The target was a protein from a perciform fish that carries a TGF-beta family domain, and the sequence used may cover only that domain. The site lay mostly on its beta strands and adjoining loops, where exposed backbone and hydrophobic side chains sat among charged ones. The binder was a helical miniprotein of 94 residues. All the structures and binding effects described here came from computation, and none from experiment.

Target sequence: MQEEDIQQSRWRRSPRDPNSPRTSRRNRKKTKSSRDCHLERREMRVRDLGLGYDSDEIVLFKYCVGTCHSARKNYDLALKALMDNGSISDKRVSSHPCCRPTRYETVSFMDTQTTWQTIRWLSAANCSCVG

Starting binder: DLKKLEKELEKLLKRAAKRARNSDEDKYSKLKLVVYPLAKSYAKKYGIDFKKLLKELQKDLNKPFTDADKEINEKDIKKIVKTVIKILEKALKQ

Backbone model:
Amino acid sequence: MQEEDIQQSRWRRSPRDPNSPRTSRRNRKKTKSSRDCHLERREMRVRDLGLGYDSDEIVLFKYCVGTCHSARKNYDLALKALMDNGSISDKRVSSHPCCRPTRYETVSFMDTQTTWQTIRWLSAANCSCVG
Amino acid sequence: DLKKLEKELEKLLKRAAKRARNSDEDKYSKLKLVVYPLAKSYAKKYGIDFKKLLKELQKDLNKPFTDADKEINEKDIKKIVKTVIKILEKALKQ
Repeated sequence: MQEEDIQQSRWRRSPRDPNSPRTSRRNRKKTKSSRDCHLERREMRVRDLGLGYDSDEIVLFKYCVGTCHSARKNYDLALKALMDNGSISDKRVSSHPCCRPTRYETVSFMDTQTTWQTIRWLSAANCSCVG
Repeated sequence: DLKKLEKELEKLLKRAAKRARNSDEDKYSKLKLVVYPLAKSYAKKYGIDFKKLLKELQKDLNKPFTDADKEINEKDIKKIVKTVIKILEKALKQ
């Protein structure tokens, strides 16, 4: 068994199958901006936040969605290439920028006992690629 | 009496919305900090059950609060003011 044939099989079966990339690139062009790291918002009942507060008040929960491919640096690109070719194991590697808030917003409401409640660091104030 | 309150509420909400642009507080929270204490004071003055009033405020202010996509503008403030005054007026008639 030639080692080259095994490596070609692994390359062809690996995430970089040549038969897939061209179709994915054309389809990504129209949805790329909606996939990029951005802020989304959703109306939520305070009771449904899972933090133990007793209120039916609706608050606006803001959170981060998307990918950070455009924020990759040469470090990220080189690391991915070395993992893809087997020079570096991908186990336990924390290797990509993540879409996260860098600032948060405090949310306030009244509970069913007419007491002010304040939840610090609840909502995302922004979304950025970090890491 | 409600006319006076309406003008005061609009002024306070405009100020709160302006300050929200430079704050780490949610914009809805800043408006609630104006509306709910004012409604509580009104309820005390006229003998209205504030627990019941709060439920109406929390129910009916969802739309004005959630329709604001970006920044709270003057139209949003006027909508909130109208809704609050309507709820207070209704509560007084009961």

At the outset, a binder loop carrying Asp24 and Asp26 paired with the backbone of the target's Thr106. The binder's second helix faced Glu57, Ser108, Met110 and Trp116 of the target, and its third helix ran from the target's Thr114 across to Ile58 and Glu43. Each round mutated the template, meaning the best design up to that point.

In round one, given glutamine in place of Lys32, the model expected greatly diminished binding. The binder's lysine had formed a salt bridge with the target's Glu57 and lain against its Trp116. Glutamine is shorter and uncharged, and the variant could not be placed on the target with any confidence, which suggested that the charge pair mattered.

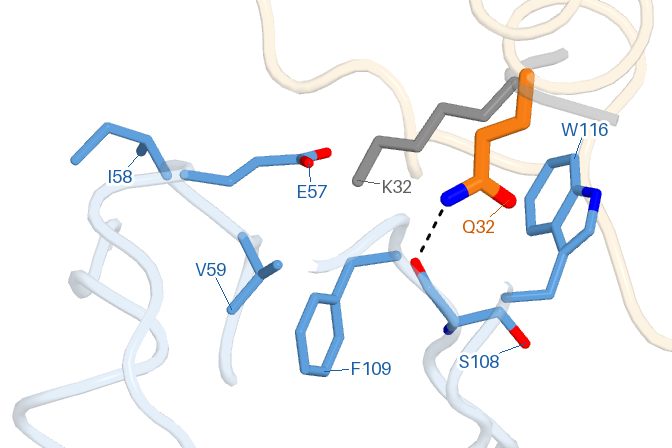
Glutamine (orange) in place of the binder's Lys32 (gray), with target residues including Glu57 and Trp116 in blue. Dashes in these pictures mark polar contacts in a single prediction; the discussion ignores those that don't recur across predictions.

Round two put glutamine in place of Phe50, and in silico the affinity fell far below the template's. The phenyl ring, on the binder's third helix, had rested on the target's Met110 and Thr114. No reliable complex emerged for the variant. A polar amide was presumably a poor substitute for a broad nonpolar surface against methionine.

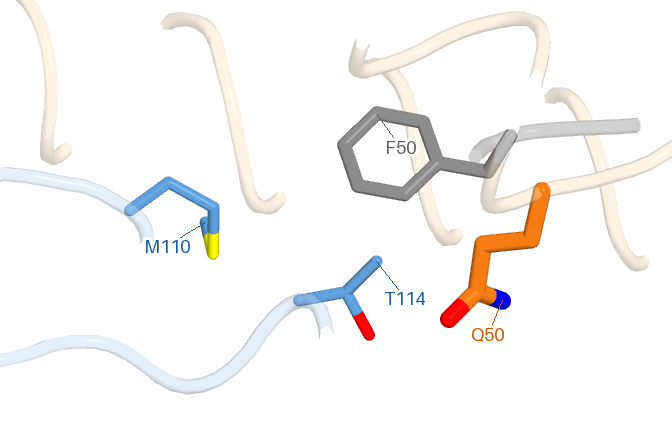
Glutamine in place of the binder's Phe50, with the target's Met110 and Thr114.

Introducing threonine in place of Asp26 in round three raised the predicted affinity. The aspartate had touched the target's Val107 but also held its negative charge close to the target's Glu105. Threonine kept the backbone hydrogen bond to the target's Thr106 and settled against Glu105, probably because the repulsion was gone. Elsewhere, the binder's Tyr28 and Asp69 engaged the target's Leu60, and Asp69 gained a salt bridge to the target's Lys62. This variant became the template.

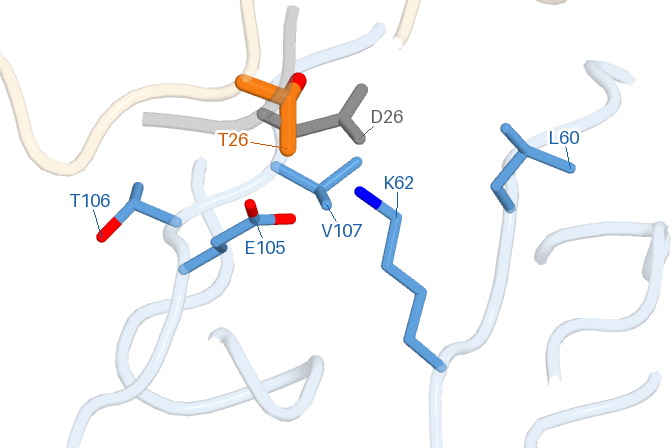
Threonine in place of the binder's Asp26, with the target's Glu105, Thr106 and Val107.

With methionine in place of Ser29 in round four, the model expected weaker binding. The serine, on the binder's second helix, had hydrogen bonded to the backbone of the target's Ser108. Methionine made contact with the target's Val107 and Ser108 but could not supply that bond, and the binder's Asp24 lost its backbone pairing with the target's Thr106. The larger side chain may have pushed the neighboring loop off the strand.

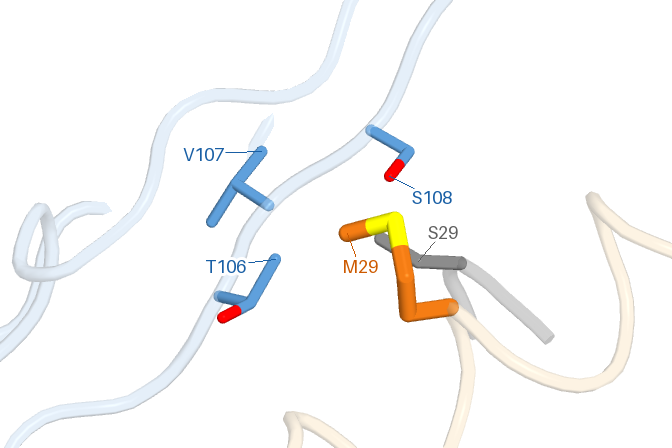
Methionine in place of the binder's Ser29, with the target's Thr106, Val107 and Ser108.

Round five tried isoleucine in place of Phe50, and the computed affinity declined steeply. Isoleucine still met the target's Thr114 but no longer reached its Met110. Taken with the glutamine result, this implied that being hydrophobic was not enough here, and that the position needed the reach and flat face of the ring.

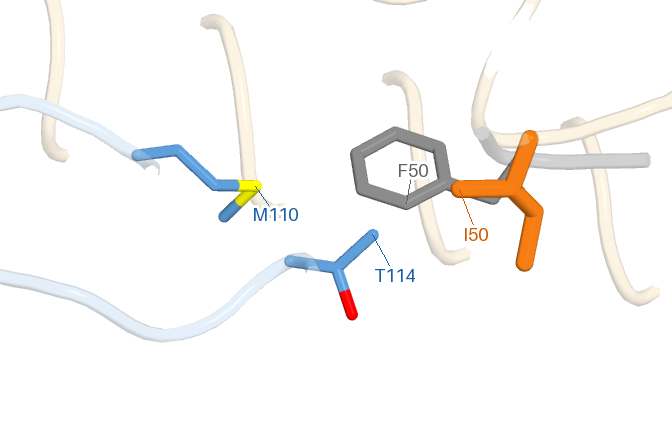
Isoleucine in place of the binder's Phe50, with the target's Met110 and Thr114.

Introducing phenylalanine in place of Asp69 in round six sharply lowered the predicted affinity. From the binder's third helix, the aspartate had formed salt bridges with the target's Arg41 and Lys62 and touched its Leu60. The variant had no dependable binding mode. Although the target's Glu105 was also close, the attraction to the basic residues apparently outweighed that repulsion.

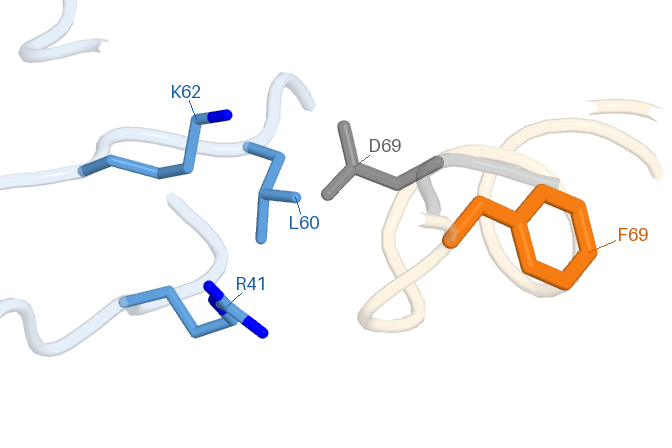
Phenylalanine in place of the binder's Asp69, with the target's Arg41, Leu60 and Lys62.

In round seven, given aspartate in place of Pro37, the model expected improved binding. The proline had only grazed the target's Trp116 and the aspartate made no lasting contact, so the direct contacts did not explain the gain. Removing a proline may have relaxed the binder's second helix, where Lys32 now hydrogen bonded to the backbone of the target's Ile58. The mutation joined Thr26 in the template.

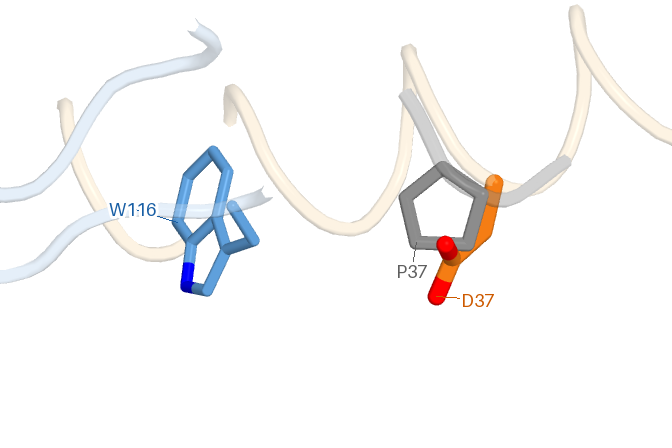
Aspartate in place of the binder's Pro37, with the target's Trp116.

Round eight put phenylalanine in place of Tyr28, and in silico the affinity dropped below the template's. The tyrosine had lain across the target's Val59 and Leu60 and hydrogen bonded to the Leu60 backbone. Phenylalanine lacks only the hydroxyl, yet it kept no steady hold on the target, so that bond probably held the ring in position.

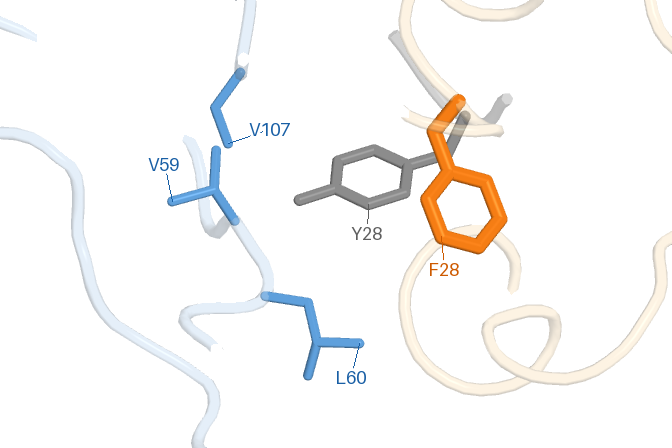
Phenylalanine in place of the binder's Tyr28, with the target's Val59, Leu60 and Val107.

Introducing histidine in place of Leu54 in round nine left the predicted affinity about the same. The leucine, on the third helix, had covered the target's Met110 and Thr114. Histidine kept Met110, gave up Thr114 and added a hydrogen bond to the target's Glu57, while the binder's Gln58 rearranged its own hydrogen bonds. The gains and losses seemed to cancel, and the template stayed as it was.

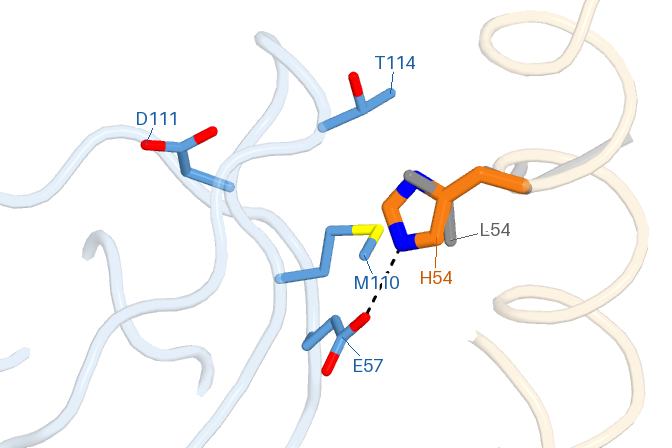
Histidine in place of the binder's Leu54, with the target's Glu57, Met110 and Thr114.

With leucine in place of Tyr36 in round ten, the model expected much weaker binding. The tyrosine had hydrogen bonded to the target's Glu57 while nestling against its Met110 and Trp116. Leucine preserved the hydrophobic contacts but lost Glu57, and the binder's Lys32, a turn away on the second helix, came off the target's Trp116. The spot seemed to need a side chain that was both bulky and polar at the tip.

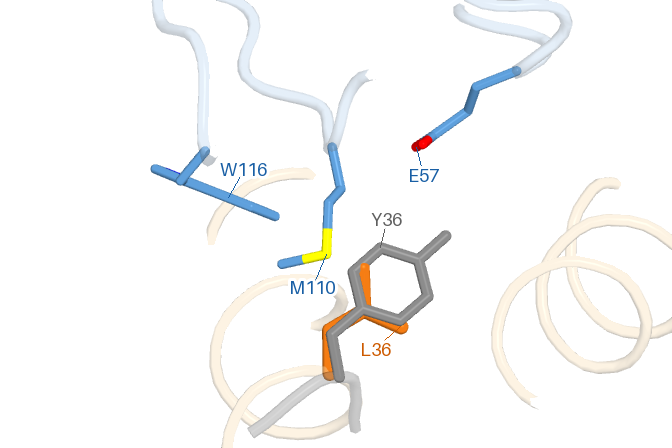
Leucine in place of the binder's Tyr36, with the target's Glu57, Met110 and Trp116.

Round eleven tried histidine in place of Leu33, and the computed affinity was on par with the template's. Like the leucine, the imidazole leaned on the target's Trp116, and it added a hydrogen bond to the target's Ser108. The binder's Lys32, however, lost its bond to the backbone of the target's Ile58, perhaps offsetting the gain. The histidine was not kept.

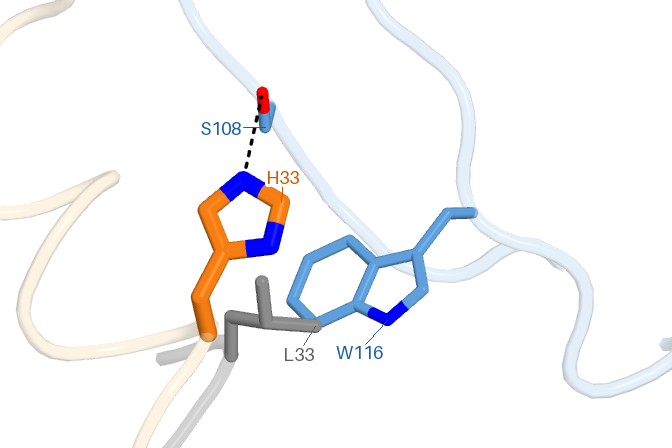
Histidine in place of the binder's Leu33, with the target's Ser108 and Trp116.

In round twelve, introducing asparagine in place of Glu25, leucine in place of Ser29 and glutamine in place of Lys70 greatly lowered the predicted affinity. The binder's positions 25 and 29 both lost their hydrogen bonds to the target's Ser108, though the leucine reached its Trp116. Glutamine dropped the lysine's contact with the like-charged target Arg41. As with methionine at 29, the binder's Asp24 came away from the target's Thr106, which made the leucine a suspect, but the effects could not be separated.

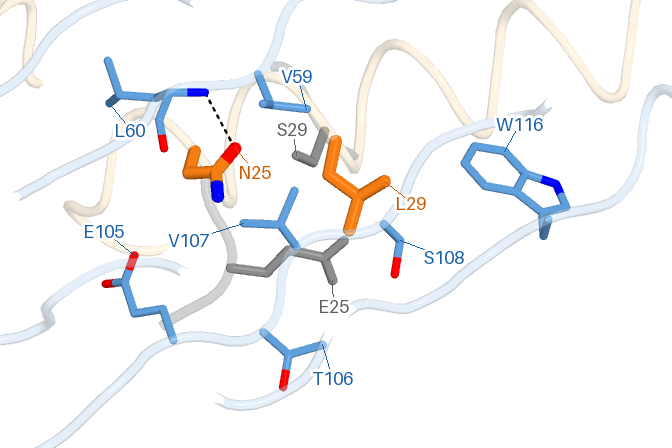
Asparagine in place of Glu25 and leucine in place of Ser29, the old binder overlaid on the new pose, with the target's Thr106, Ser108 and Trp116.

In round thirteen, given glutamate in place of Asp24, leucine in place of Lys40 and methionine in place of Leu54, the model expected diminished binding. Glutamate kept the backbone pairing with the target's Thr106 but lost the aspartate's additional hydrogen bond to it. Leucine gave up the lysine's faint contact with the target's Thr114, and methionine held only the target's Met110. The lost hydrogen bond was a plausible cause, though unproven.

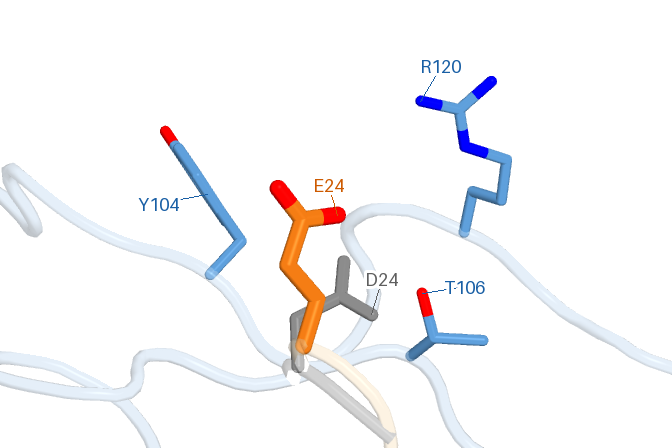
Glutamate in place of the binder's Asp24, with the target's Tyr104, Thr106 and Arg120.

Round fourteen put serine in place of Lys40, and in silico the affinity matched the template's. The lysine had merely brushed the target's Thr114, and the serine had no consistent contact. This position on the second helix appeared to contribute little, and the template was retained.

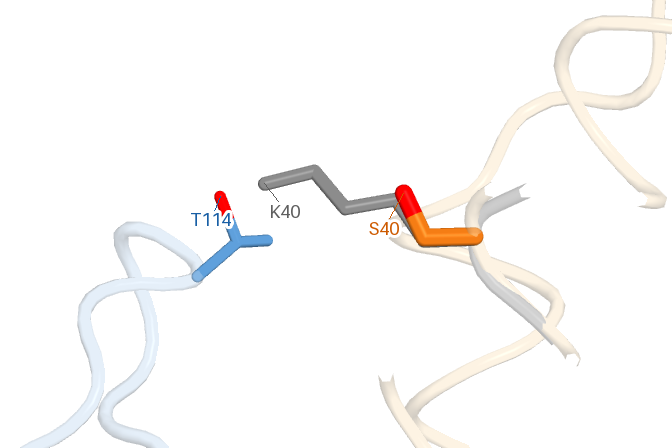
Serine in place of the binder's Lys40, with the target's Thr114.

Introducing glutamine in place of Lys32 in round fifteen, this time on the template with Thr26 and Asp37, cut the predicted affinity severely. Glutamine hydrogen bonded to the target's Glu57, but the salt bridge was gone, along with the contacts to the target's Trp116 and Ile58 backbone. The binder's Tyr28 also let go of the target's Leu60. As in round one, a neutral amide seemed unable to replace the long, charged lysine.

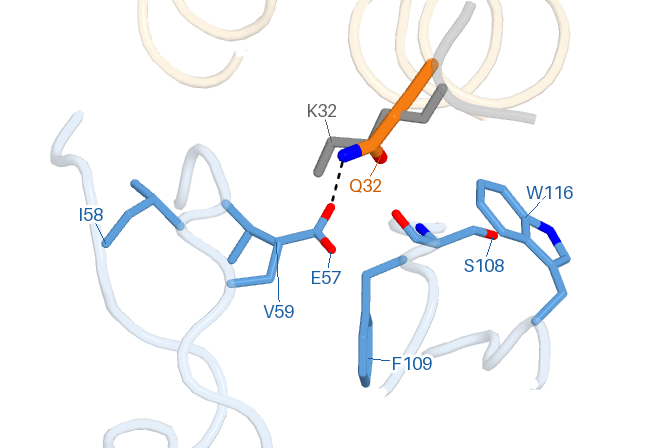
Glutamine in place of the binder's Lys32, with the target's Glu57, Ile58 and Trp116.

With isoleucine in place of Glu25, histidine in place of Leu54 and isoleucine in place of Thr66 in round sixteen, the model expected stronger binding. The binder's Ile25 stayed against the target's Thr106 without the glutamate's bond to Ser108, and histidine again bonded to the target's Glu57. At 66, the threonine had hydrogen bonded to the target's Glu43 and touched its Ile58 and Leu60, whereas isoleucine lay against all of these and Val59 too. That fuller hydrophobic cover may have helped, since the histidine alone had been neutral, but neither isoleucine was tested separately. All three mutations entered the template.

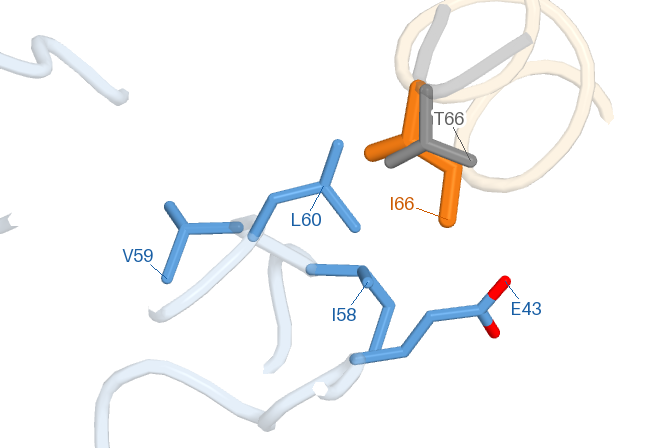
Isoleucine in place of the binder's Thr66, with the target's Glu43, Ile58, Val59 and Leu60.

Round seventeen combined arginine in place of Asp24, threonine in place of Ile25 and valine in place of Asn62, and the computed affinity declined. Arginine kept only the backbone pairing with the target's Thr106, which the new threonine scarcely reached. Valine still touched the target's Ile58 but lost the asparagine's bond to its backbone and the contact with the target's Glu57. Each mutation gave something up, so none could be singled out.

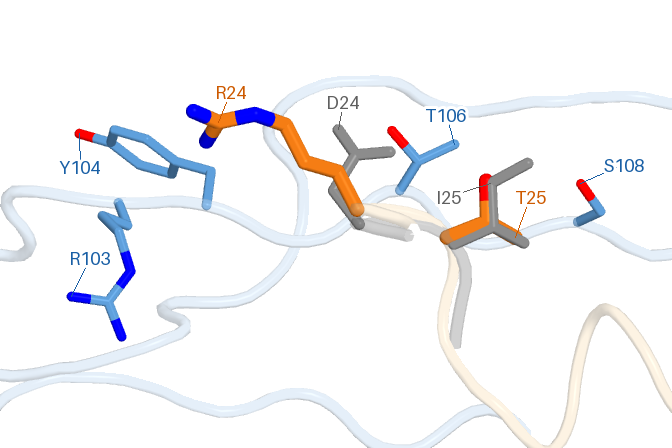
Arginine in place of the binder's Asp24 and threonine in place of its Ile25, with the target's Arg103, Tyr104 and Thr106.

In round eighteen, introducing asparagine in place of Asp24, lysine in place of Tyr28 and lysine in place of Gln58 lowered the predicted affinity by a wide margin. The lysines at 28 and 58 formed salt bridges with the target's Glu43 and Asp56, respectively, but the tyrosine's hold on the target's Val59 and Leu60 was gone. Asparagine kept the backbone pairing with the target's Thr106 without the extra hydrogen bond, and the binder's Ile25 and Thr26 slipped off that strand. The new charge pairs apparently could not make up for these combined losses.

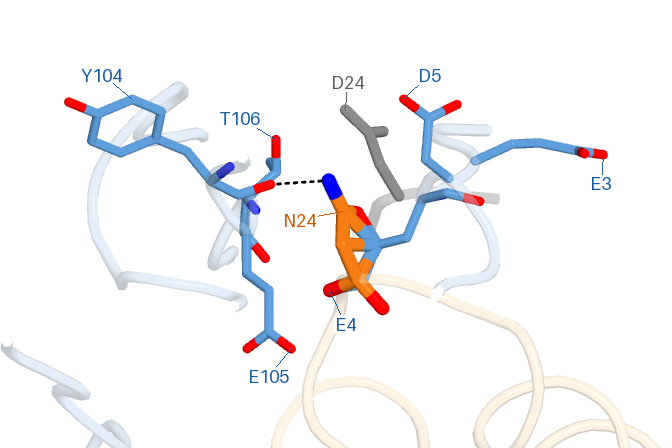
Asparagine in place of the binder's Asp24, with the target's Tyr104, Glu105 and Thr106.

The best design overall was the one from round sixteen, which differed from the start by Ile25, Thr26, Asp37, His54 and Ile66. Its interface was modelled with confidence, and it was predicted to bind far better than the starting binder.

Final binder: DLKKLEKELEKLLKRAAKRARNSDITKYSKLKLVVYDLAKSYAKKYGIDFKKLHKELQKDLNKPFIDADKEINEKDIKKIVKTVIKILEKALKQ

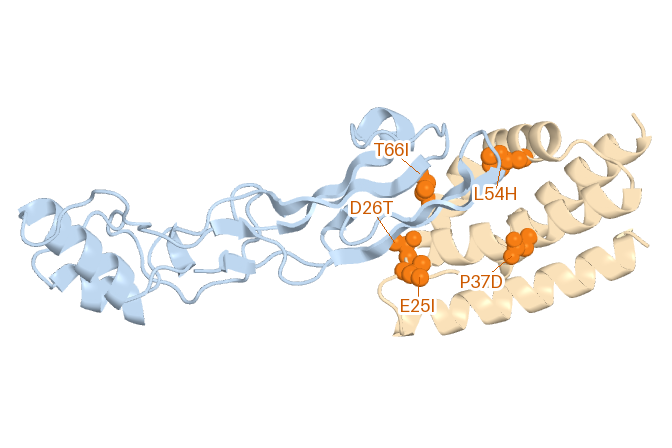
The whole final complex, with the target in pale blue, the binder in pale orange and the side chains that differ from the start as orange spheres.

Taken together, the predictions favored a binder that held the target's Glu57 and Trp116 with a lysine at 32 and a tyrosine at 36, covered its Met110 with a phenylalanine at 50, and met its Arg41 and Lys62 with an aspartate at 69. The target's exposed backbone called for hydrogen bonding partners, with tyrosine at 28 for Leu60, a small serine at 29 for Ser108, and the loop from 24 to 26 paired with Thr106. In that loop, neutral threonine was preferred at 26, and aspartate looked safest at 24, though it was only ever changed alongside other residues. Isoleucine at 66 appeared to suit the target's hydrophobic stretch from Ile58 to Leu60, with the same caveat. The binder's positions 33 and 54 tolerated histidine, and 40 tolerated serine. The predictions argued against an acid at 26, proline at 37, bulk at 29, and trading the charges at 32 and 69 or the aromatic side chains at 28, 36 and 50 for residues that could do only part of their job.